A minibinder against nexilin, replacement by replacement

The starting design was a 75-residue minibinder directed at nexilin, or what may be a single domain of it. All structures and binding outcomes described here were computed, not measured.

Target sequence: MKSLFMPILSPKTPTIPVSLKQSLDSIYSRSGAPWFKKSLKNTSVVDGEPVRFTVKITGEPKPQVTWWFEGEMLQDSEDYQYIERGETYCLYLPETFPEDEGEYMCKAVNNRGTSASTCILTIESKS

Starting binder sequence: GEPLEIEVELPDGRIKQIKGPADLENLSDFSDEDLQALADLLVDIANKYGYVDFDSPEEREQQKQSILEYLRSRQ

In silico complex, binder last:
Amino acid sequence: MKSLFMPILSPKTPTIPVSLKQSLDSIYSRSGAPWFKKSLKNTSVVDGEPVRFTVKITGEPKPQVTWWFEGEMLQDSEDYQYIERGETYCLYLPETFPEDEGEYMCKAVNNRGTSASTCILTIESKS
Amino acid sequence: GEPLEIEVELPDGRIKQIKGPADLENLSDFSDEDLQALADLLVDIANKYGYVDFDSPEEREQQKQSILEYLRSRQ
């Protein structure tokens, strides 16, 4: 693979070139539908220790975000803390147990579309 | 600024220029290997210009797979 011209690191150009921006917008910014700038990643923690799931999501209008465990939507609870700052969304479990092992999903929705990211949490034995 | 082009060399030696979104509408003449290479190129560009954010090779691979899904839908 080779490229005749690519402005990846052009120190004299303060803005993204128009044709490149149009192509990236076609990939990512499809009329404001949600997308993950930073997706969930698989995580492993020791039984009893806290875990933080972090994503960055953009979209216009700002997406509504829900969190899911093993196909069931997580609800408001003192067992989970939901943190939102700007485009960053976190699900925080202050203490984990073996039954918390499994698949987590973050779902983002606005009137332009839906996007989701998943990961696996593995809980390691204390021994 | 000035328009820029991305080029992909196909297995038969032809060079395809990606000048804008219209050139991504039909990728049926691209092999999966070509799409992998294009996704590698695009994911690093997307990170540089703030479309995605990754701190590890694993996160980069996740973002690359998202681009691949987009490209494969046009294959």

The binder laid its second and third helices, and the loop between them, against a target helix bearing L20, L24, I27 and Y28. Binder I45 and Y49 met target L20, while A46, Y51, V52 and I67 gathered around target Y28. Alongside, binder D53, D55 and E59 formed salt bridges with target lysines. Each mutant was made from the running best and compared with it, and every replacement was in the binder.

1. A46→G removed a second-helix methyl group that rested on target Y28. The mutant was a poorer predicted binder and could not be placed with confidence. In this arrangement the methyl may have helped seat the aromatic ring, and glycine may also have loosened the helix.

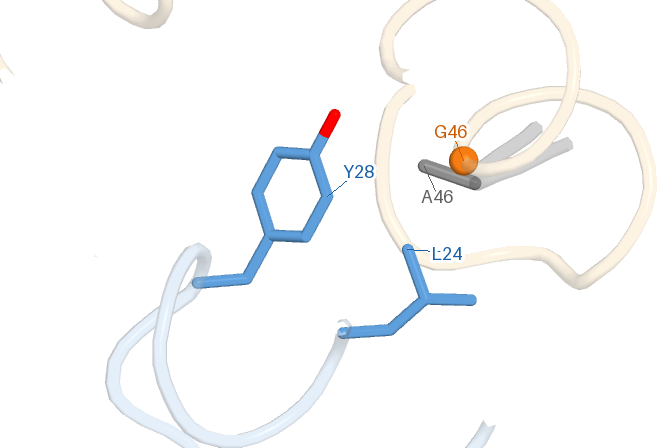
A46→G near target L24 and Y28, with the old side chain in gray, the new one in orange and target residues in blue. Throughout, dashed lines are the polar contacts of just the one model drawn; some don't hold up in repeat predictions, and the text doesn't count them.

2. L4→M/Y49→I changed a loop leucine touching target F5, P17 and S19, and a second-helix tyrosine lying on target I16 and L20. The pair was predicted to be harmless, without being helpful, and was not kept. M4 met target P7, I49 retained I16, and binder L42 and A46 picked up target L24. Nonpolar contacts appeared to have been traded roughly evenly.

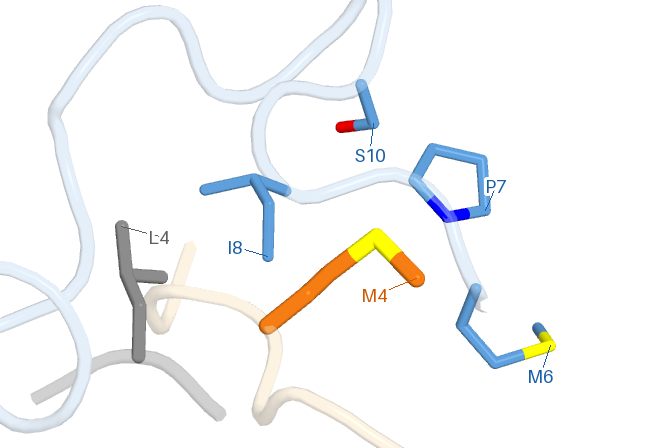
L4→M near target M6, P7, I8 and S10, with the old binder laid onto the new pose.

3. E7→M/I67→R replaced a first-strand glutamate that grazed target K2 and S3, and a third-helix isoleucine packed against target Y28. The predicted effect was negative, and no reliable pose emerged. A long, charged arginine in a nonpolar contact was the likelier cause, although the replacements were not separated.

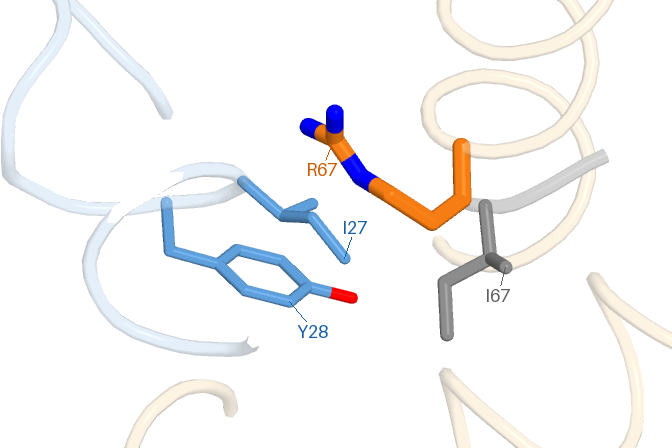
I67→R beside target I27 and Y28.

4. Y49→K/Q63→E altered the tyrosine on target I16 and L20, and a third-helix glutamine that hydrogen-bonded to the backbone of target K37. This mutant was far inferior by the score, with no dependable placement. Lysine brought charge to a greasy patch, and glutamate cannot donate a hydrogen bond as glutamine does; either could have mattered.

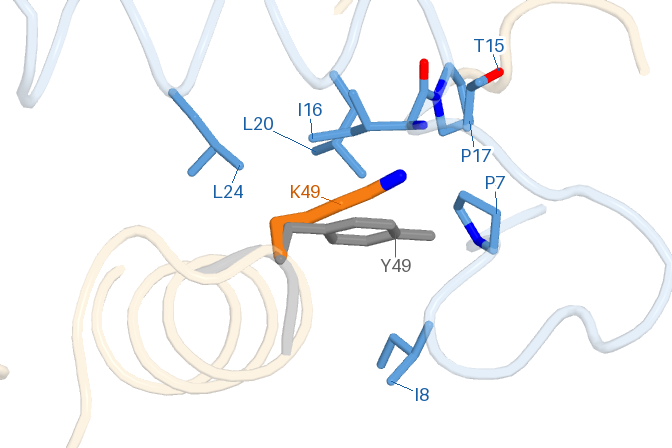
Y49→K near target I16, P17 and L20, with the mutant laid onto the earlier design's pose.

5. E7→D/Q17→L shortened the glutamate at the edge of target K2 and S3, and changed a second-strand glutamine with no persistent target contact. The predicted effect was neutral, so the starting design remained the running best. Neither new side chain engaged the target steadily, which probably explained the indifference.

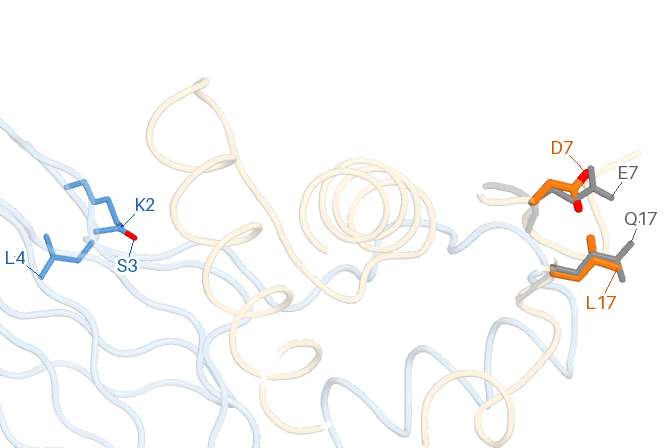
E7→D/Q17→L, shown with target K2, S3 and L4.

6. E7→W/I67→F put aromatic rings in place of the same peripheral glutamate and the isoleucine on target Y28. The result was a much poorer predicted binder whose position was uncertain. Phenylalanine preserved the nonpolar character at 67, so its shape, or the bulk of tryptophan at 7, may have been the difficulty.

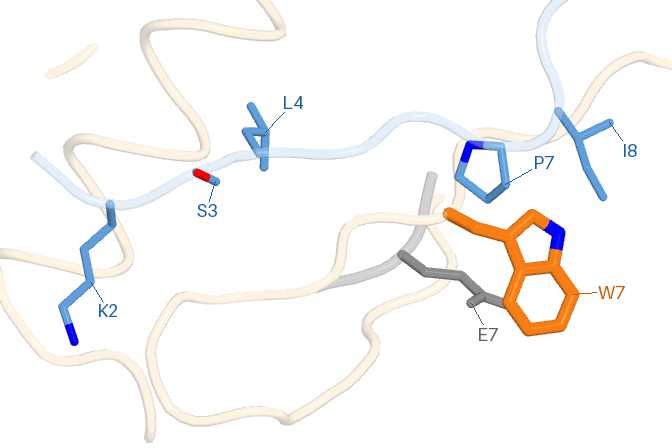
E7→W near target K2, S3, L4, P7 and I8.

7. Q17→I/L38→W changed residues in the second strand and second helix, neither in steady contact with the target. By the score the mutant was about level, and it was set aside. The new side chains also stayed clear, but the pose moved: binder I67 gained target I27, while binder E59 lost its salt bridge to target K41, among other losses. The changes may simply have offset one another.

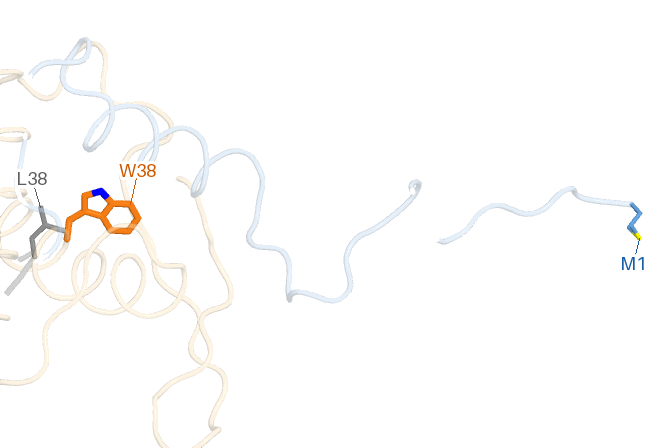
L38→W, shown with target M1.

8. L4→M/D53→Y replaced the leucine on target F5 and P17, and a loop aspartate that paired its backbone with target K37 and formed a salt bridge with K56. The mutant was a better predicted binder and became the running best. The pose shifted, with M4 on target L20 and Y53 packed against target A116 and T118, its backbone hydrogen-bonded to S115 and A116. Binder D55 now paired with target K107. Tyrosine plausibly suited this strand because small side chains left room for a ring. L4→M had brought no gain in mutant 2, which pointed toward Y53 without isolating it.

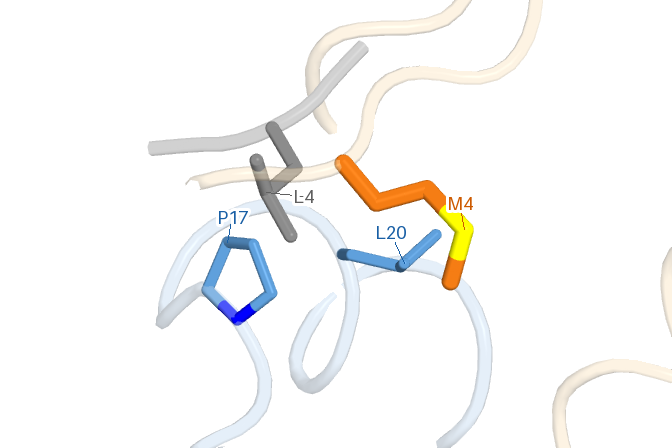
L4→M beside target P17 and L20, with the old binder laid onto the new pose.

9. Y51→L/D55→A changed a loop tyrosine lying among target I16, K21, L24 and W35, with its backbone bonded to F36, and the aspartate paired with target K107. The combination was predicted to be very harmful, and the model found no convincing pose. Leucine probably could not fill the space left by the ring, and alanine could not maintain the salt bridge; their shares of the loss were unknown.

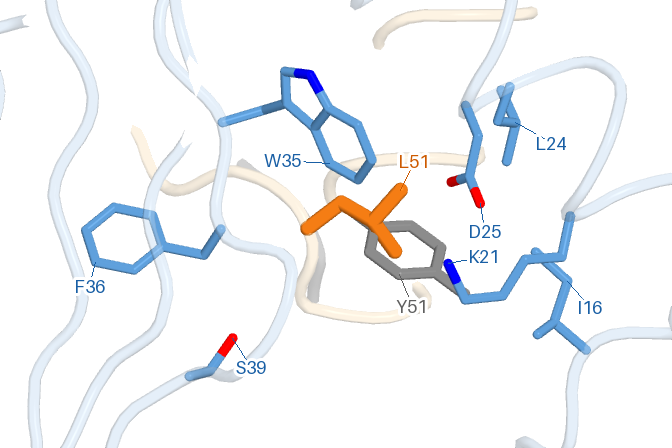
Y51→L among target I16, K21, L24, D25, W35 and F36.

10. A46→G/Q63→H changed the alanine on target Y28 and the glutamine that now hydrogen-bonded to target Y28 and the P34 backbone, while also touching A33. This mutant was superior by the score and was carried forward. G46 only brushed target Y28, H63 lay against Y28, A33 and P34, and the backbone of binder L42 gained a hydrogen bond to Y28. Losing the methyl may have let that backbone approach while histidine supplied a flat packing surface. Glycine alone had been unfavorable in mutant 1, so its effect seemed to depend on the pose or on the accompanying replacements.

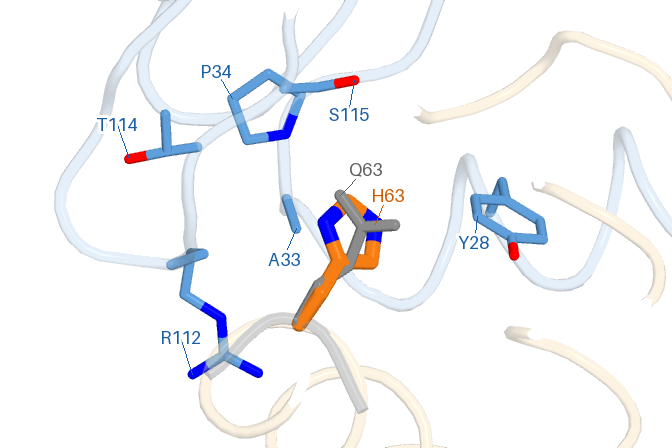
Q63→H near target Y28, A33, P34 and R112.

11. I67→F/Y70→Q altered neighbors on the third helix, the isoleucine on target I27 and Y28 and the tyrosine on target R30. The predicted effect was negative. F67 reached target S31 as well, and Q70 touched I27 and hydrogen-bonded to the R30 backbone. However, binder L24 lost target I27, binder H63 lost target Y28, and binder R74 came close to the like charge of target R30, though binder E25 gained a salt bridge there. As in mutant 6, phenylalanine may have been too bulky, but it was never tried alone.

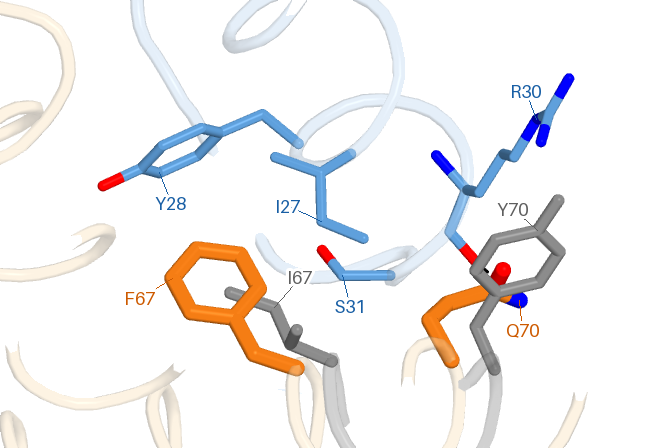
I67→F/Y70→Q against target I27, Y28, R30 and S31.

12. E2→A trimmed a glutamate near the binder's amino terminus that had no lasting contact with the target. It was predicted to be harmless but offered no advantage, and was dropped. Alanine made no steady contact either, as expected for a position outside the interface.

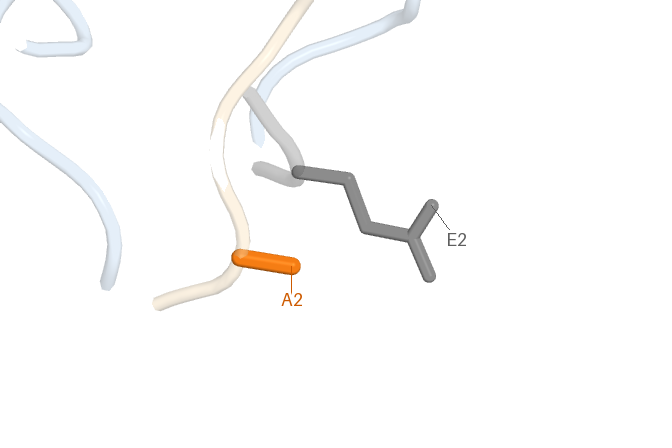
E2→A with the old binder laid onto the new pose, and no target residue close enough to draw.

13. P3→V/Y51→L replaced a loop proline that skimmed target P17, and the tyrosine now nestled among target I16, L24, D25, Y28 and W35, with hydrogen bonds to D25 and the K21 backbone. The mutant was a far poorer predicted binder, lacking a trustworthy pose. Leucine offered neither ring nor hydroxyl. Its presence in both this mutant and mutant 9 made it the leading suspect.

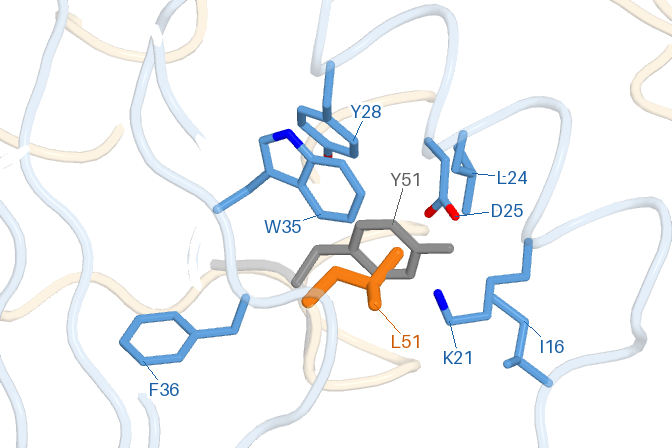
Y51→L surrounded by target I16, K21, L24, D25, Y28 and W35.

14. Y49→R/S66→H changed the tyrosine covering target P14, T15, I16 and L20, and a third-helix serine that touched target S31 and R112 and hydrogen-bonded to the R112 backbone. The predicted effect was strongly negative, and the binder's placement became doubtful. As in mutant 4, positive charge at 49 may have been ill suited to a largely nonpolar patch, though histidine could also have crowded the serine's site.

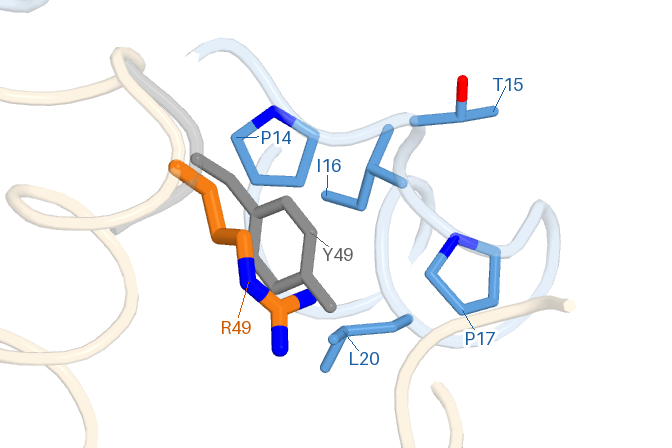
Y49→R near target P14, T15, I16 and L20, with the mutant laid onto the earlier design's pose.

15. P3→V/Y51→F again replaced the proline beside target P17, this time taking only the hydroxyl from the tyrosine bonded to target K21 and D25. The mutant was greatly inferior by the score and had no well-defined pose. An aromatic ring alone was seemingly insufficient, suggesting that the hydroxyl mattered. However, P3→V was never tested separately and could have contributed both here and in mutant 13.

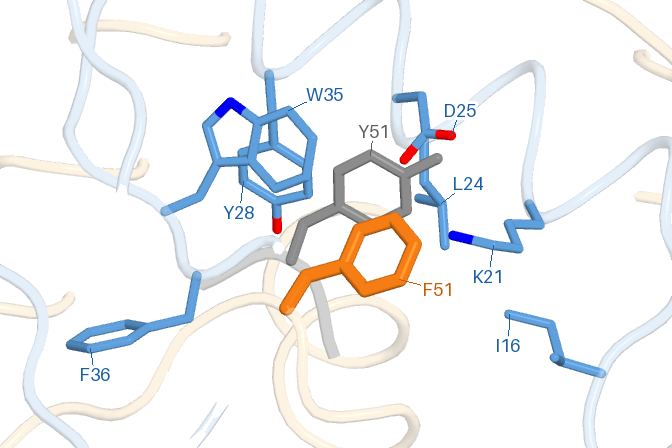
Y51→F among target K21, L24, D25, Y28 and W35.

16. Y49→I put a smaller, branched side chain in place of the ring on target P14, T15, I16 and L20. The replacement was predicted to be helpful, and this mutant became the running best. I49 touched only target I16, while binder Y51 left I16 and gained a hydrogen bond to target K21, and binder Y53 regained target T118. The contacts did not clearly explain the gain, though a compact nonpolar residue may have let the adjoining loop settle. The same replacement had given no benefit alongside L4→M in mutant 2, before the later changes and the shift in pose.

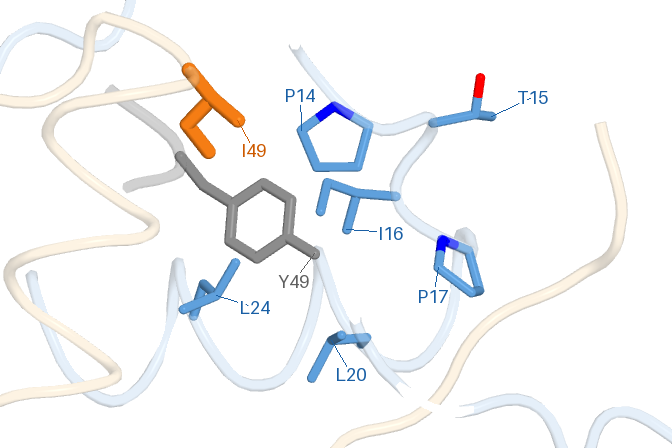
Y49→I near target P14, T15, I16 and L20.

17. E59→K reversed the charge of a third-helix glutamate that formed a salt bridge with target K107 and rested on T114. The predicted effect was negligible, and the replacement was not retained. K59 still touched target T114 but faced the like charge of K107, and binder D55 lost its bridge to that lysine too. New contacts, including a backbone hydrogen bond between binder K19 and target L20, may have compensated, or the salt bridges may have contributed little.

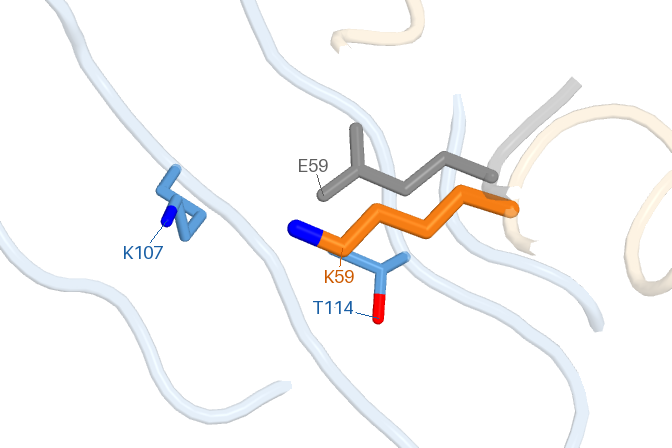
E59→K beside target K107 and T114.

18. L24→I/E59→N changed a first-helix leucine on target S23 and I27, and the glutamate on target K107 and T114. The mutant was neither a better nor a poorer predicted binder to any clear degree, leaving the running best unchanged. Binder I24 kept target I27, and N59 kept target T114 without the salt bridge. Together with mutant 17, this suggested that the charge at 59 was dispensable.

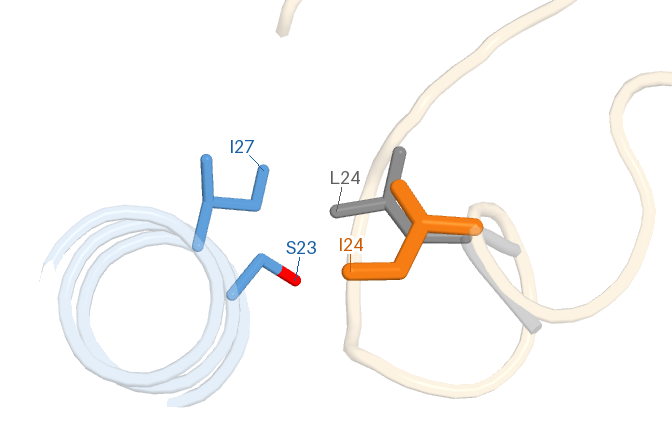
L24→I beside target S23 and I27.

The best design overall was mutant 16, carrying L4→M/A46→G/Y49→I/D53→Y/Q63→H. It was a far better predicted binder than the starting design, with a confidently modelled interface.

Final binder sequence: GEPMEIEVELPDGRIKQIKGPADLENLSDFSDEDLQALADLLVDIGNKIGYVYFDSPEEREQHKQSILEYLRSRQ

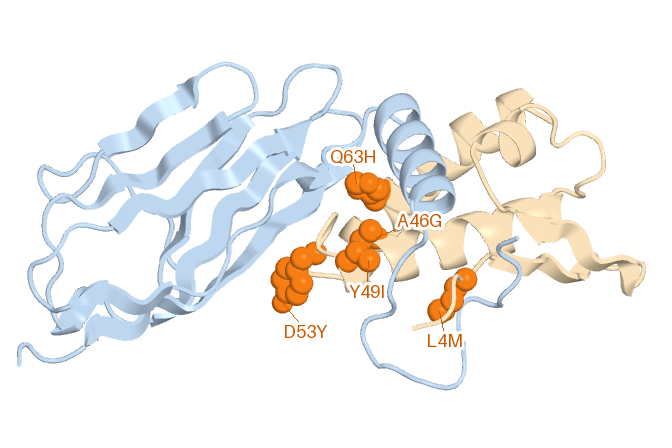
The final complex, with the target in pale blue, the binder in pale orange and the side chains that differ from the start as orange spheres.

For this target, the predictions favored nonpolar cover along the face of the helix carrying L20, L24, I27 and Y28, supplied by binder I6, L24, L42, I45 and I67. Next to it they favored a compact hydrophobe at binder 49, against target I16. The binder's 51–53 loop appeared central: tyrosine at 51 packed on target Y28 and W35 and hydrogen-bonded to K21 and D25, V52 lay against Y28 and W35, and tyrosine at 53 lay along the strand at A116 and T118. Backbone hydrogen bonds tied this loop to target F36 and A116. Methionine at 4, glycine at 46 and histidine at 63 belonged to the favored combination, though none was shown to help alone.

The predictions argued against leucine or phenylalanine at binder 51, lysine or arginine at 49, and arginine or phenylalanine at 67, with the reservation that each was tested alongside another replacement. They were largely indifferent to the changes tried at binder 2, 17, 38 and 59, and seemed to favor well-fitted packing and hydrogen bonds around the target helix over salt bridges at the rim.